Design review of a minibinder against a pentapeptide repeat-containing protein

The target is a pentapeptide repeat-containing protein from Alphaproteobacteria, possibly a single domain of the full protein. Its sequence is: MADAPAPITRPLNVANDLSVSDIRDVDFSLFDLFAAEMMLGRSLVQGKTITGCRIQGPAVMLASTGVTFSGVNFGDNGGDIRNLILRSEGTKAIGTIPFRDCAFVNCEFYGVGFTGDAAFLEQVRALQTTSLPES

The site combines a largely hydrophobic helical surface with neighbouring strands and loops. The binder is a 66-residue minibinder that starts from this sequence: DESPVIRILLYLLSEIIEAKREPYIDPRFYENMERNFYRYLRRYRDNPEIYRNREFRELYREFLSQ

Predicted starting complex, target first:
């Protein structure tokens, strides 16, 4: 169910191999995950299950088909969804990190913005509003 | 083949150069990309293939001229 997830309390465990498809209980920057794919000649992060990870920005995820969240804490993104870069007809999505077919399970995001189509943004917005806003 | 880290460096240089041409971009986006660029450049600074790459030299020169 969509209960608030328990915080990850384990010590810092910096990832040493982000090229695998099943990433568990490690901590990394979102950009480093993308960099690992670029080293393999890929242009997006695809086909990964990411479980129990603390994922650090600053970065913006561009989510397409098949990106799912379960038990995810979006952390404090400044409380303002306008920090996301959205595609428009006249503007490219500069500096976004593209994802497809990835599942994030029991993860924490820190300093990460999210963009994608309207359906995806509604999913993220609904998850972020399970907590009361700051005063 | 060529060093895979060159892909990361070329991506970052291209994105930074493009970002600095955008009149409305939040500087935090290209500043973060610059931090990542220097982090990877320093990590692989002893790899001579990077500096032999023509596209890298051209983009890096352009980046430095901004």

On the target, the helical surface carries F31, F34, A35, M38 and M39, along with the acidic D32. Nearby lie S29, the stretch from P58 to V60, and loop residues including I85, L86, K92, I94, G95 and T96. The binder's first helix runs from target M39 toward K92 and I94, while its second faces I85, P58, F31 and D32. All structures and binding changes described here are computational predictions, and none has been checked by measurement. Each variant is compared with the parent sequence, meaning the best design at that point.

The first variant carries Y40V in the binder's second helix, and the predicted advantage goes to the parent sequence by a wide margin. Binder Y40 rests against target F31 and A35 and hydrogen bonds to D32. Valine has neither the reach of the ring nor a hydroxyl. The variant cannot be placed reliably on the target, so its own contacts are unknown.

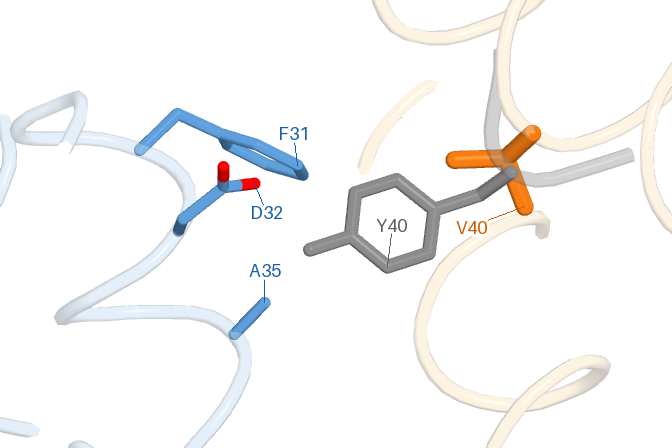
Y40V is shown near target F31, D32 and A35, with the old side chain in gray, the new one in orange and the target's residues in blue. Dashes in these pictures mark polar contacts in a single prediction; the text counts only contacts that most of the models share.

If Y40F is built into the binder, the target is expected to find it a far looser partner. Phenylalanine keeps the ring and removes only the hydroxyl, yet no dependable binding arrangement emerges. This suggests that the hydrogen bond to target D32 helps fix the binder in place.

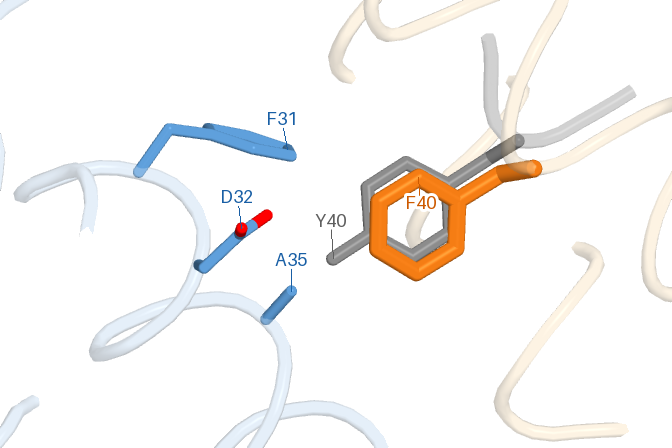
Y40F is shown with target F31, D32 and A35.

The Y40Q variant brings a large loss of predicted affinity. Glutamine can donate a hydrogen bond but has no aromatic face for target F31 and A35, and the binder's position is again uncertain. Together, these substitutions imply that the site needs both the ring and the hydroxyl of tyrosine. Y40 stays.

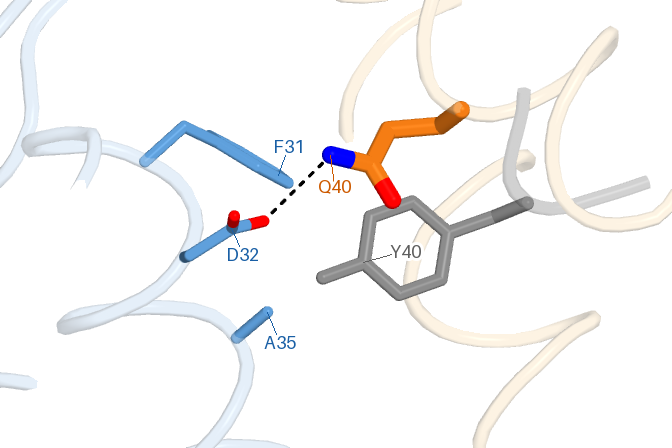
Y40Q is shown with target F31, D32 and A35.

Modelled binding for R35Y, also in the second helix, is stronger than for the parent sequence. Arginine only grazes target P58, whereas tyrosine settles against it, and aromatic rings commonly pair well with proline. Elsewhere, binder F29 gains contact with target L86, G95 and T96. Binder R7 loses its contact with G41 and its hydrogen bond to the M39 backbone, and binder N32 loses its bond to the P58 backbone. The gain may therefore reflect both the new ring and a wider resettling. R35Y is carried forward.

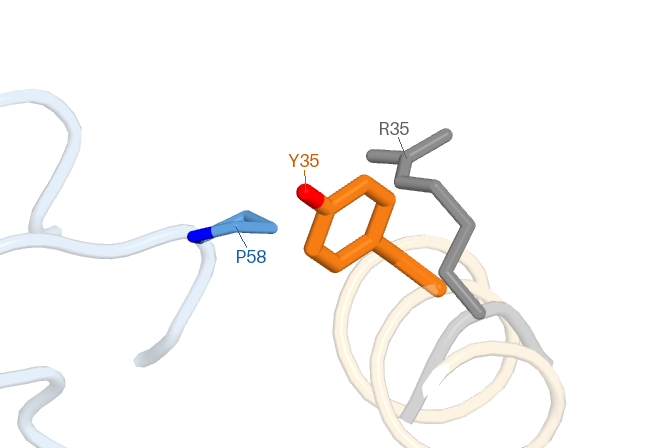
R35Y is shown with target P58.

Were the binder to take on N32V in the second helix, the predicted result would be essentially no change in binding. Valine lies against target P58 and A59 just as asparagine does, while binder F29 loses its contact with G95. The amide at this position appears dispensable, but valine offers no benefit, and the parent sequence stands.

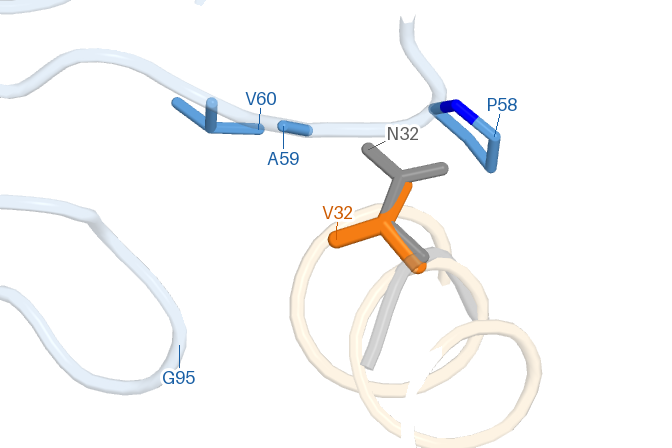
N32V is shown with target P58, A59, V60 and G95.

Comparing F29L, early in the second helix, with the parent sequence, the computed advantage goes to the variant. Phenylalanine contacts target V60, L86, G95 and T96, and leucine keeps all but T96. Farther along the helix, binder R43 gains a salt bridge with target D32. The smaller hydrophobic side chain may let the helix seat more comfortably, though the contacts do not establish the cause. F29L is kept.

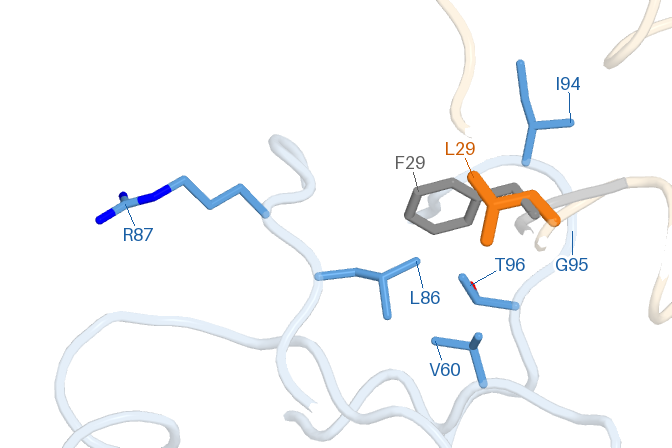
F29L is shown with target V60, L86, R87, I94, G95 and T96.

With N32L, the binder is predicted to be a looser partner for the target. Leucine still meets target P58 and A59, but binder R7 loses a hydrogen bond to the M38 backbone. Since valine is tolerated here, hydrophobicity alone is an unlikely explanation. Leucine's greater bulk may instead nudge the binder out of position. The substitution is dropped.

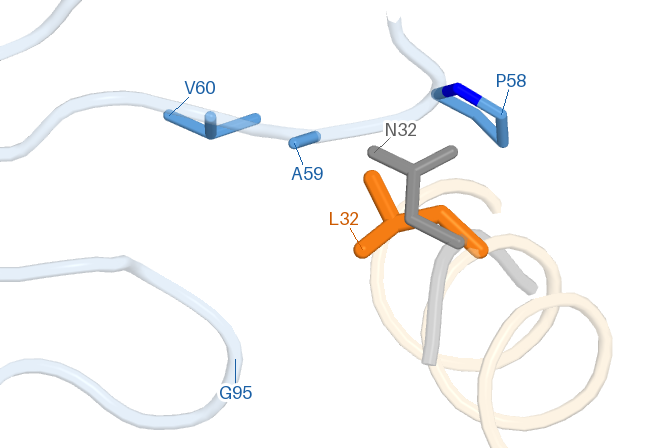
N32L is shown with target P58, A59, V60 and G95.

The E15L variant, altered in the first helix, gives a loss of predicted affinity. Binder E15 hydrogen bonds to the backbone of target G95, while leucine only brushes I94 and G95. Binder Y11 also loses its hydrogen bond to the T96 backbone. This target loop seems to need a polar partner for its exposed backbone, which leucine cannot supply, so E15 remains.

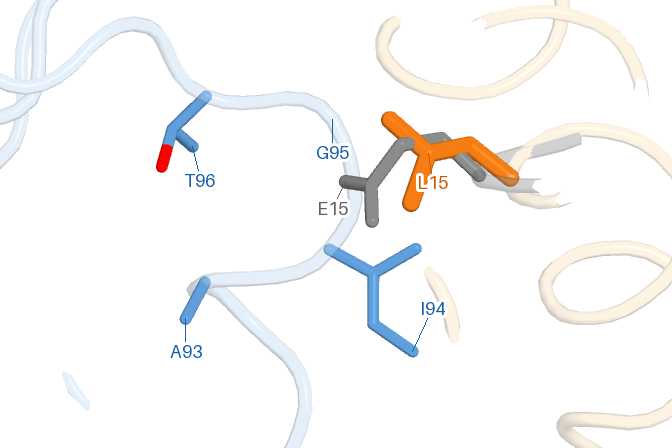
E15L is shown with target A93, I94, G95 and T96.

Computed binding for the variant combining E22D, N36H and R43L is about level with the parent sequence. In the binder's connecting loop, shortening E22 to aspartate removes a contact with target I94. In the second helix, H36 preserves both roles of N36, touching target F31 and hydrogen bonding to the P58 backbone. L43 gives up the salt bridge with target D32, and binder R39 loses a hydrogen bond to target S29. The lost contacts appear to matter little, although opposing effects could cancel. None of these substitutions is adopted.

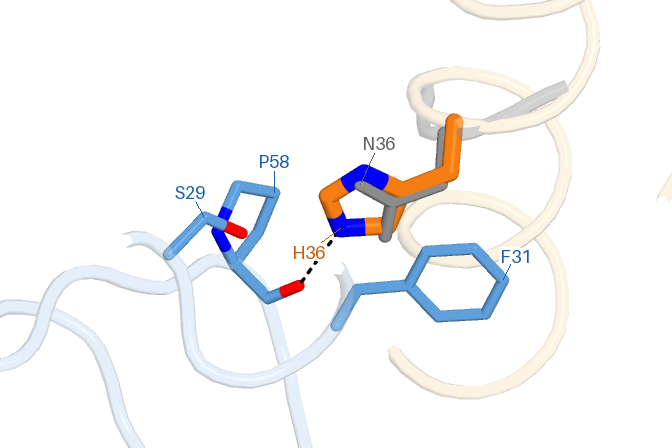
N36H is shown with target S29, F31 and P58.

Were the binder to take on N36I, the expected result would be a large loss of binding. Isoleucine maintains contact with target F31, but its side chain cannot hydrogen bond to the P58 backbone. Binder Y11 gains contact with F31, and binder R43 loses its salt bridge with D32. That bridge also disappears in the preceding variant without a net penalty, so the missing backbone bond is the likelier cause, perhaps compounded by isoleucine's branched shape. N36 stays.

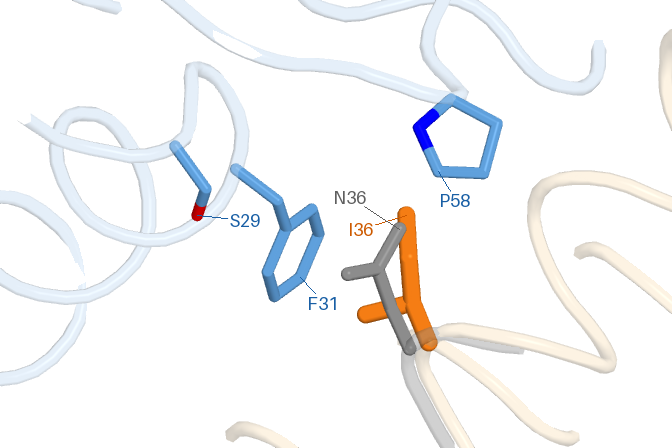
N36I is shown with target S29, F31 and P58.

When E15Q, A19L and N32A together are set against the parent sequence, the predicted advantage lies with the variant. Binder Q15 retains the hydrogen bond to the target G95 backbone. One turn along the first helix, L19 lies against I94 and G95, where alanine scarcely reaches I94. Binder A32 keeps contact with P58 and gives up A59. The added hydrophobic contact at position 19 is a plausible source of the gain, but this variant cannot apportion the credit. All three substitutions are carried forward.

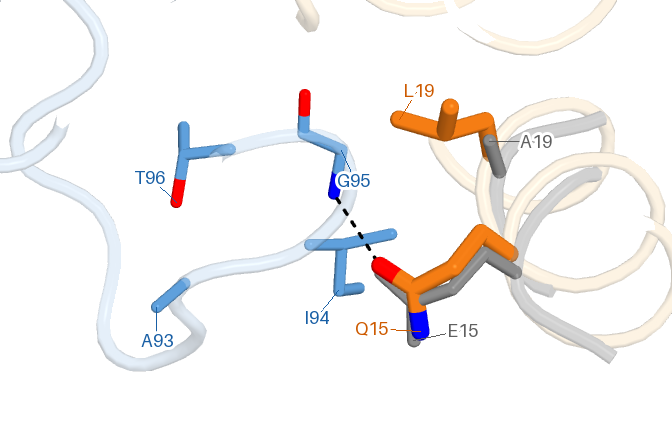
E15Q and A19L are shown with target A93, I94, G95 and T96.

If Q15E restores the glutamate, the target is expected to find the binder an essentially unchanged partner. Both side chains hydrogen bond to the target G95 backbone, so that bond seems more important than charge, consistent with the earlier loss on introducing leucine. The reversion also suggests that the preceding gain comes from A19L, N32A or both. The parent sequence keeps Q15.

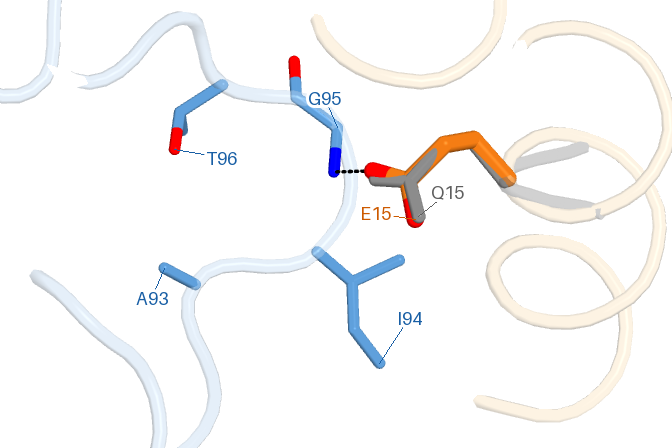
Q15E is shown with target A93, I94, G95 and T96.

The N36Q variant comes out at rough parity in predicted affinity. Although longer than asparagine by a methylene group, glutamine still rests on target F31 and bonds to the P58 backbone. The position apparently tolerates some extra length when the hydrogen bond survives. N36 is retained.

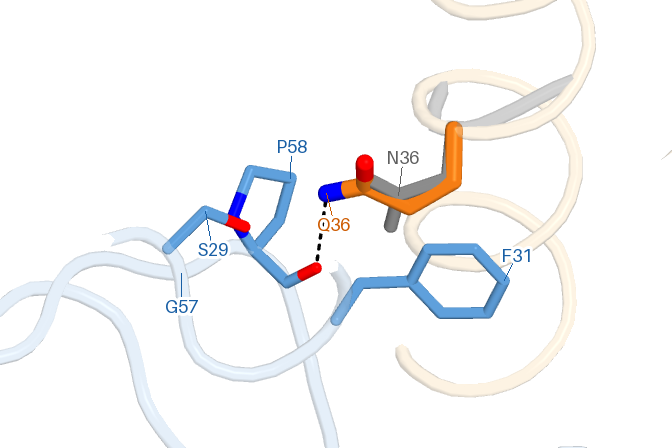
N36Q is shown with target S29, F31, G57 and P58.

Modelled binding strength for N36H alone seems level with the parent sequence. Histidine again keeps the target F31 contact and the P58 backbone bond, while binder R39 loses its hydrogen bond to target S29. Asparagine, glutamine and histidine can all donate a side-chain hydrogen bond, which probably explains why they are interchangeable here and isoleucine is not. The parent sequence is unchanged.

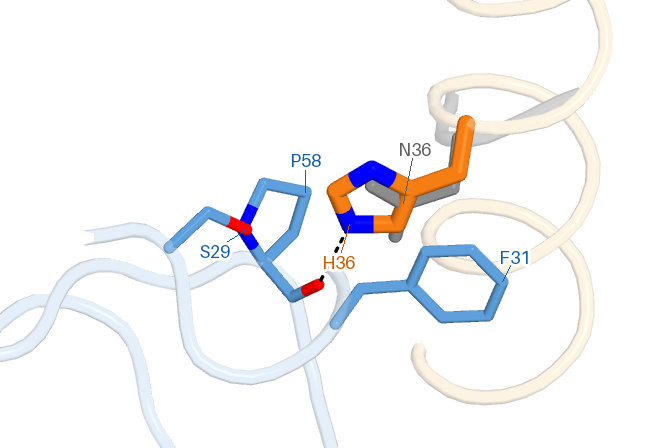
N36H is shown with target S29, F31 and P58.

Taking on E18M, R39H and Y44M together would cost the binder predicted affinity. In the first helix, M18 keeps the contact with target I94 but loses glutamate's salt bridge with K92. In the second, H39 loses arginine's hydrogen bond to target S29 and its salt bridge with D32. Binder Y44 only skims target M39, and M44 makes no lasting contact. Losing charge pairs in separate parts of the site may explain the decline, but no single substitution can be blamed. The set is dropped.

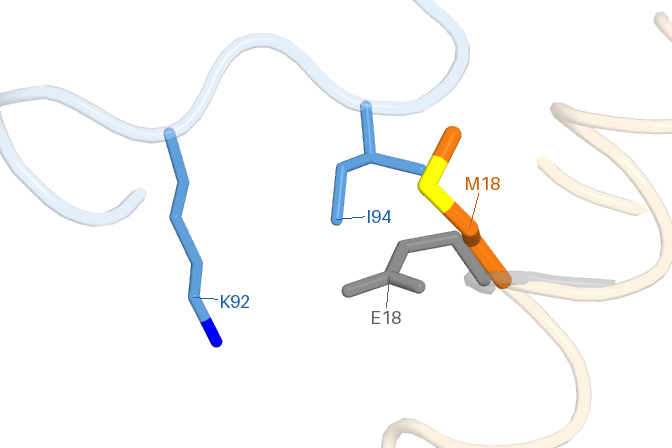
E18M is shown with target K92 and I94.

R39E against the parent sequence is, by prediction, about a tie. Glutamate loses the interactions with target S29 and D32 and forms no stable replacement, while binder A32 picks up contact with A59. Tolerance of a charge reversal suggests that R39 contributes little. It also points toward E18M or Y44M in the preceding loss, although histidine at position 39 is not tested alone. R39 remains.

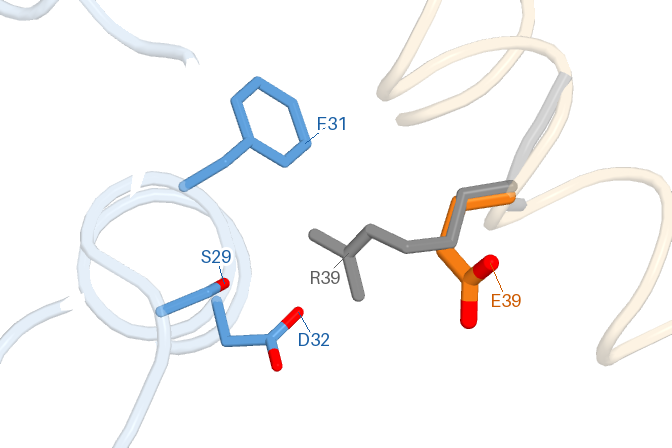
R39E is shown with target S29, F31 and D32.

With R7K, E22D and R43L built in, the binder is expected to hold the target about as tightly as before. In the first helix, K7 loses arginine's hydrogen bonds to the backbone of target M38 and M39. Binder D22 loses glutamate's salt bridge with K92 and its contact with I94. Binder R43 is only marginally in touch with target D32 in this parent sequence, and L43 has no persistent contact. These interactions may add little because water competes for the polar groups. The substitutions are not adopted.

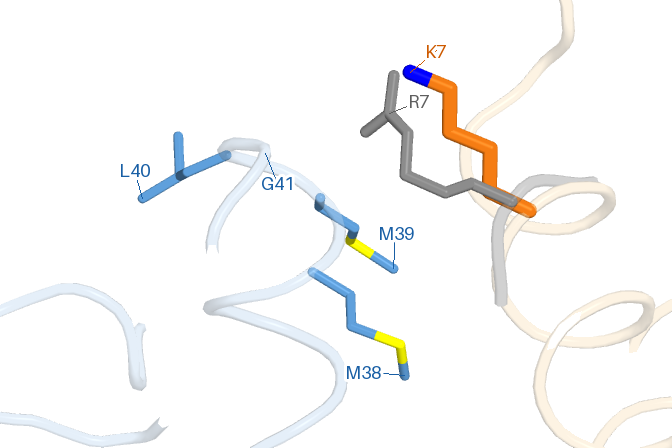
R7K is shown with target M38, M39, L40 and G41.

The L12W variant, in the first helix, yields a large loss of predicted affinity. Leucine contacts target F31, and tryptophan extends to F34 and M38 as well. Binder I8, however, loses its contact with F31, and binder Y40 now presses against D32. The bulky indole probably disturbs an already close fit around F31, so touching more of the target does not make a better interface. L12 stays.

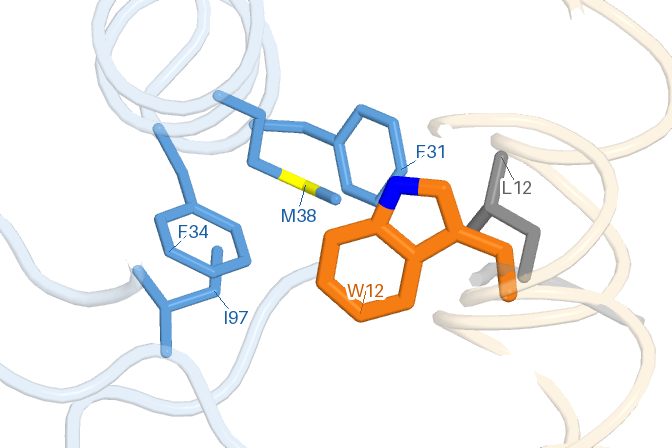
L12W is shown with target F31, F34, M38 and I97.

The best design overall carries E15Q, A19L, F29L, N32A and R35Y. It is predicted to bind far better than the starting design, and its interface is modelled with confidence. Its sequence is: DESPVIRILLYLLSQIIELKREPYIDPRLYEAMEYNFYRYLRRYRDNPEIYRNREFRELYREFLSQ

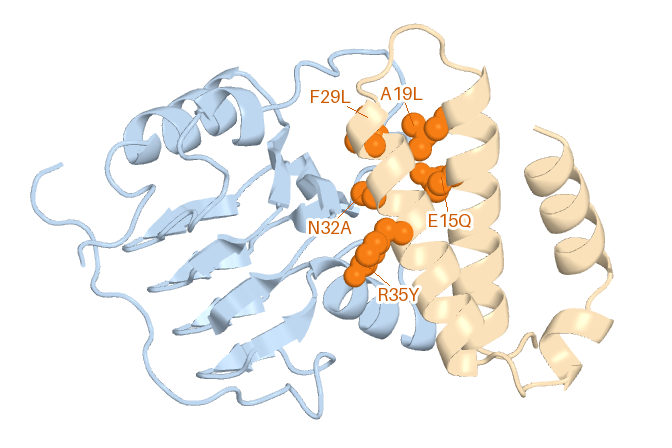
The whole final complex is shown with the target in pale blue, the binder in pale orange and the side chains that differ from the start as orange spheres.

On the target's helical surface, the predictions favor a close hydrophobic fit around F31, with leucine at binder position 12 and tyrosine at 40, whose hydroxyl reaches target D32. Binder P4, I8 and Y11 also cover this surface, though none is tested by substitution. Around target P58, they favor tyrosine at binder position 35, a compact residue at 32, and a hydrogen bond donor such as asparagine, glutamine or histidine at 36. Toward the target loop containing G95, they favor leucine over phenylalanine at binder position 29, and glutamine or glutamate at 15. Leucine at 19 and glutamate at 18 are reasonable to keep, with support only from combined substitutions.

The charged binder residues at 7, 22, 39 and 43 appear more forgiving, despite the polar contacts they can make. The predictions argue against replacing Y40, even with phenylalanine, against trading the hydrogen bonds to the target backbone at binder positions 15 and 36 for aliphatic side chains, and against adding bulk such as tryptophan at 12 or leucine at 32.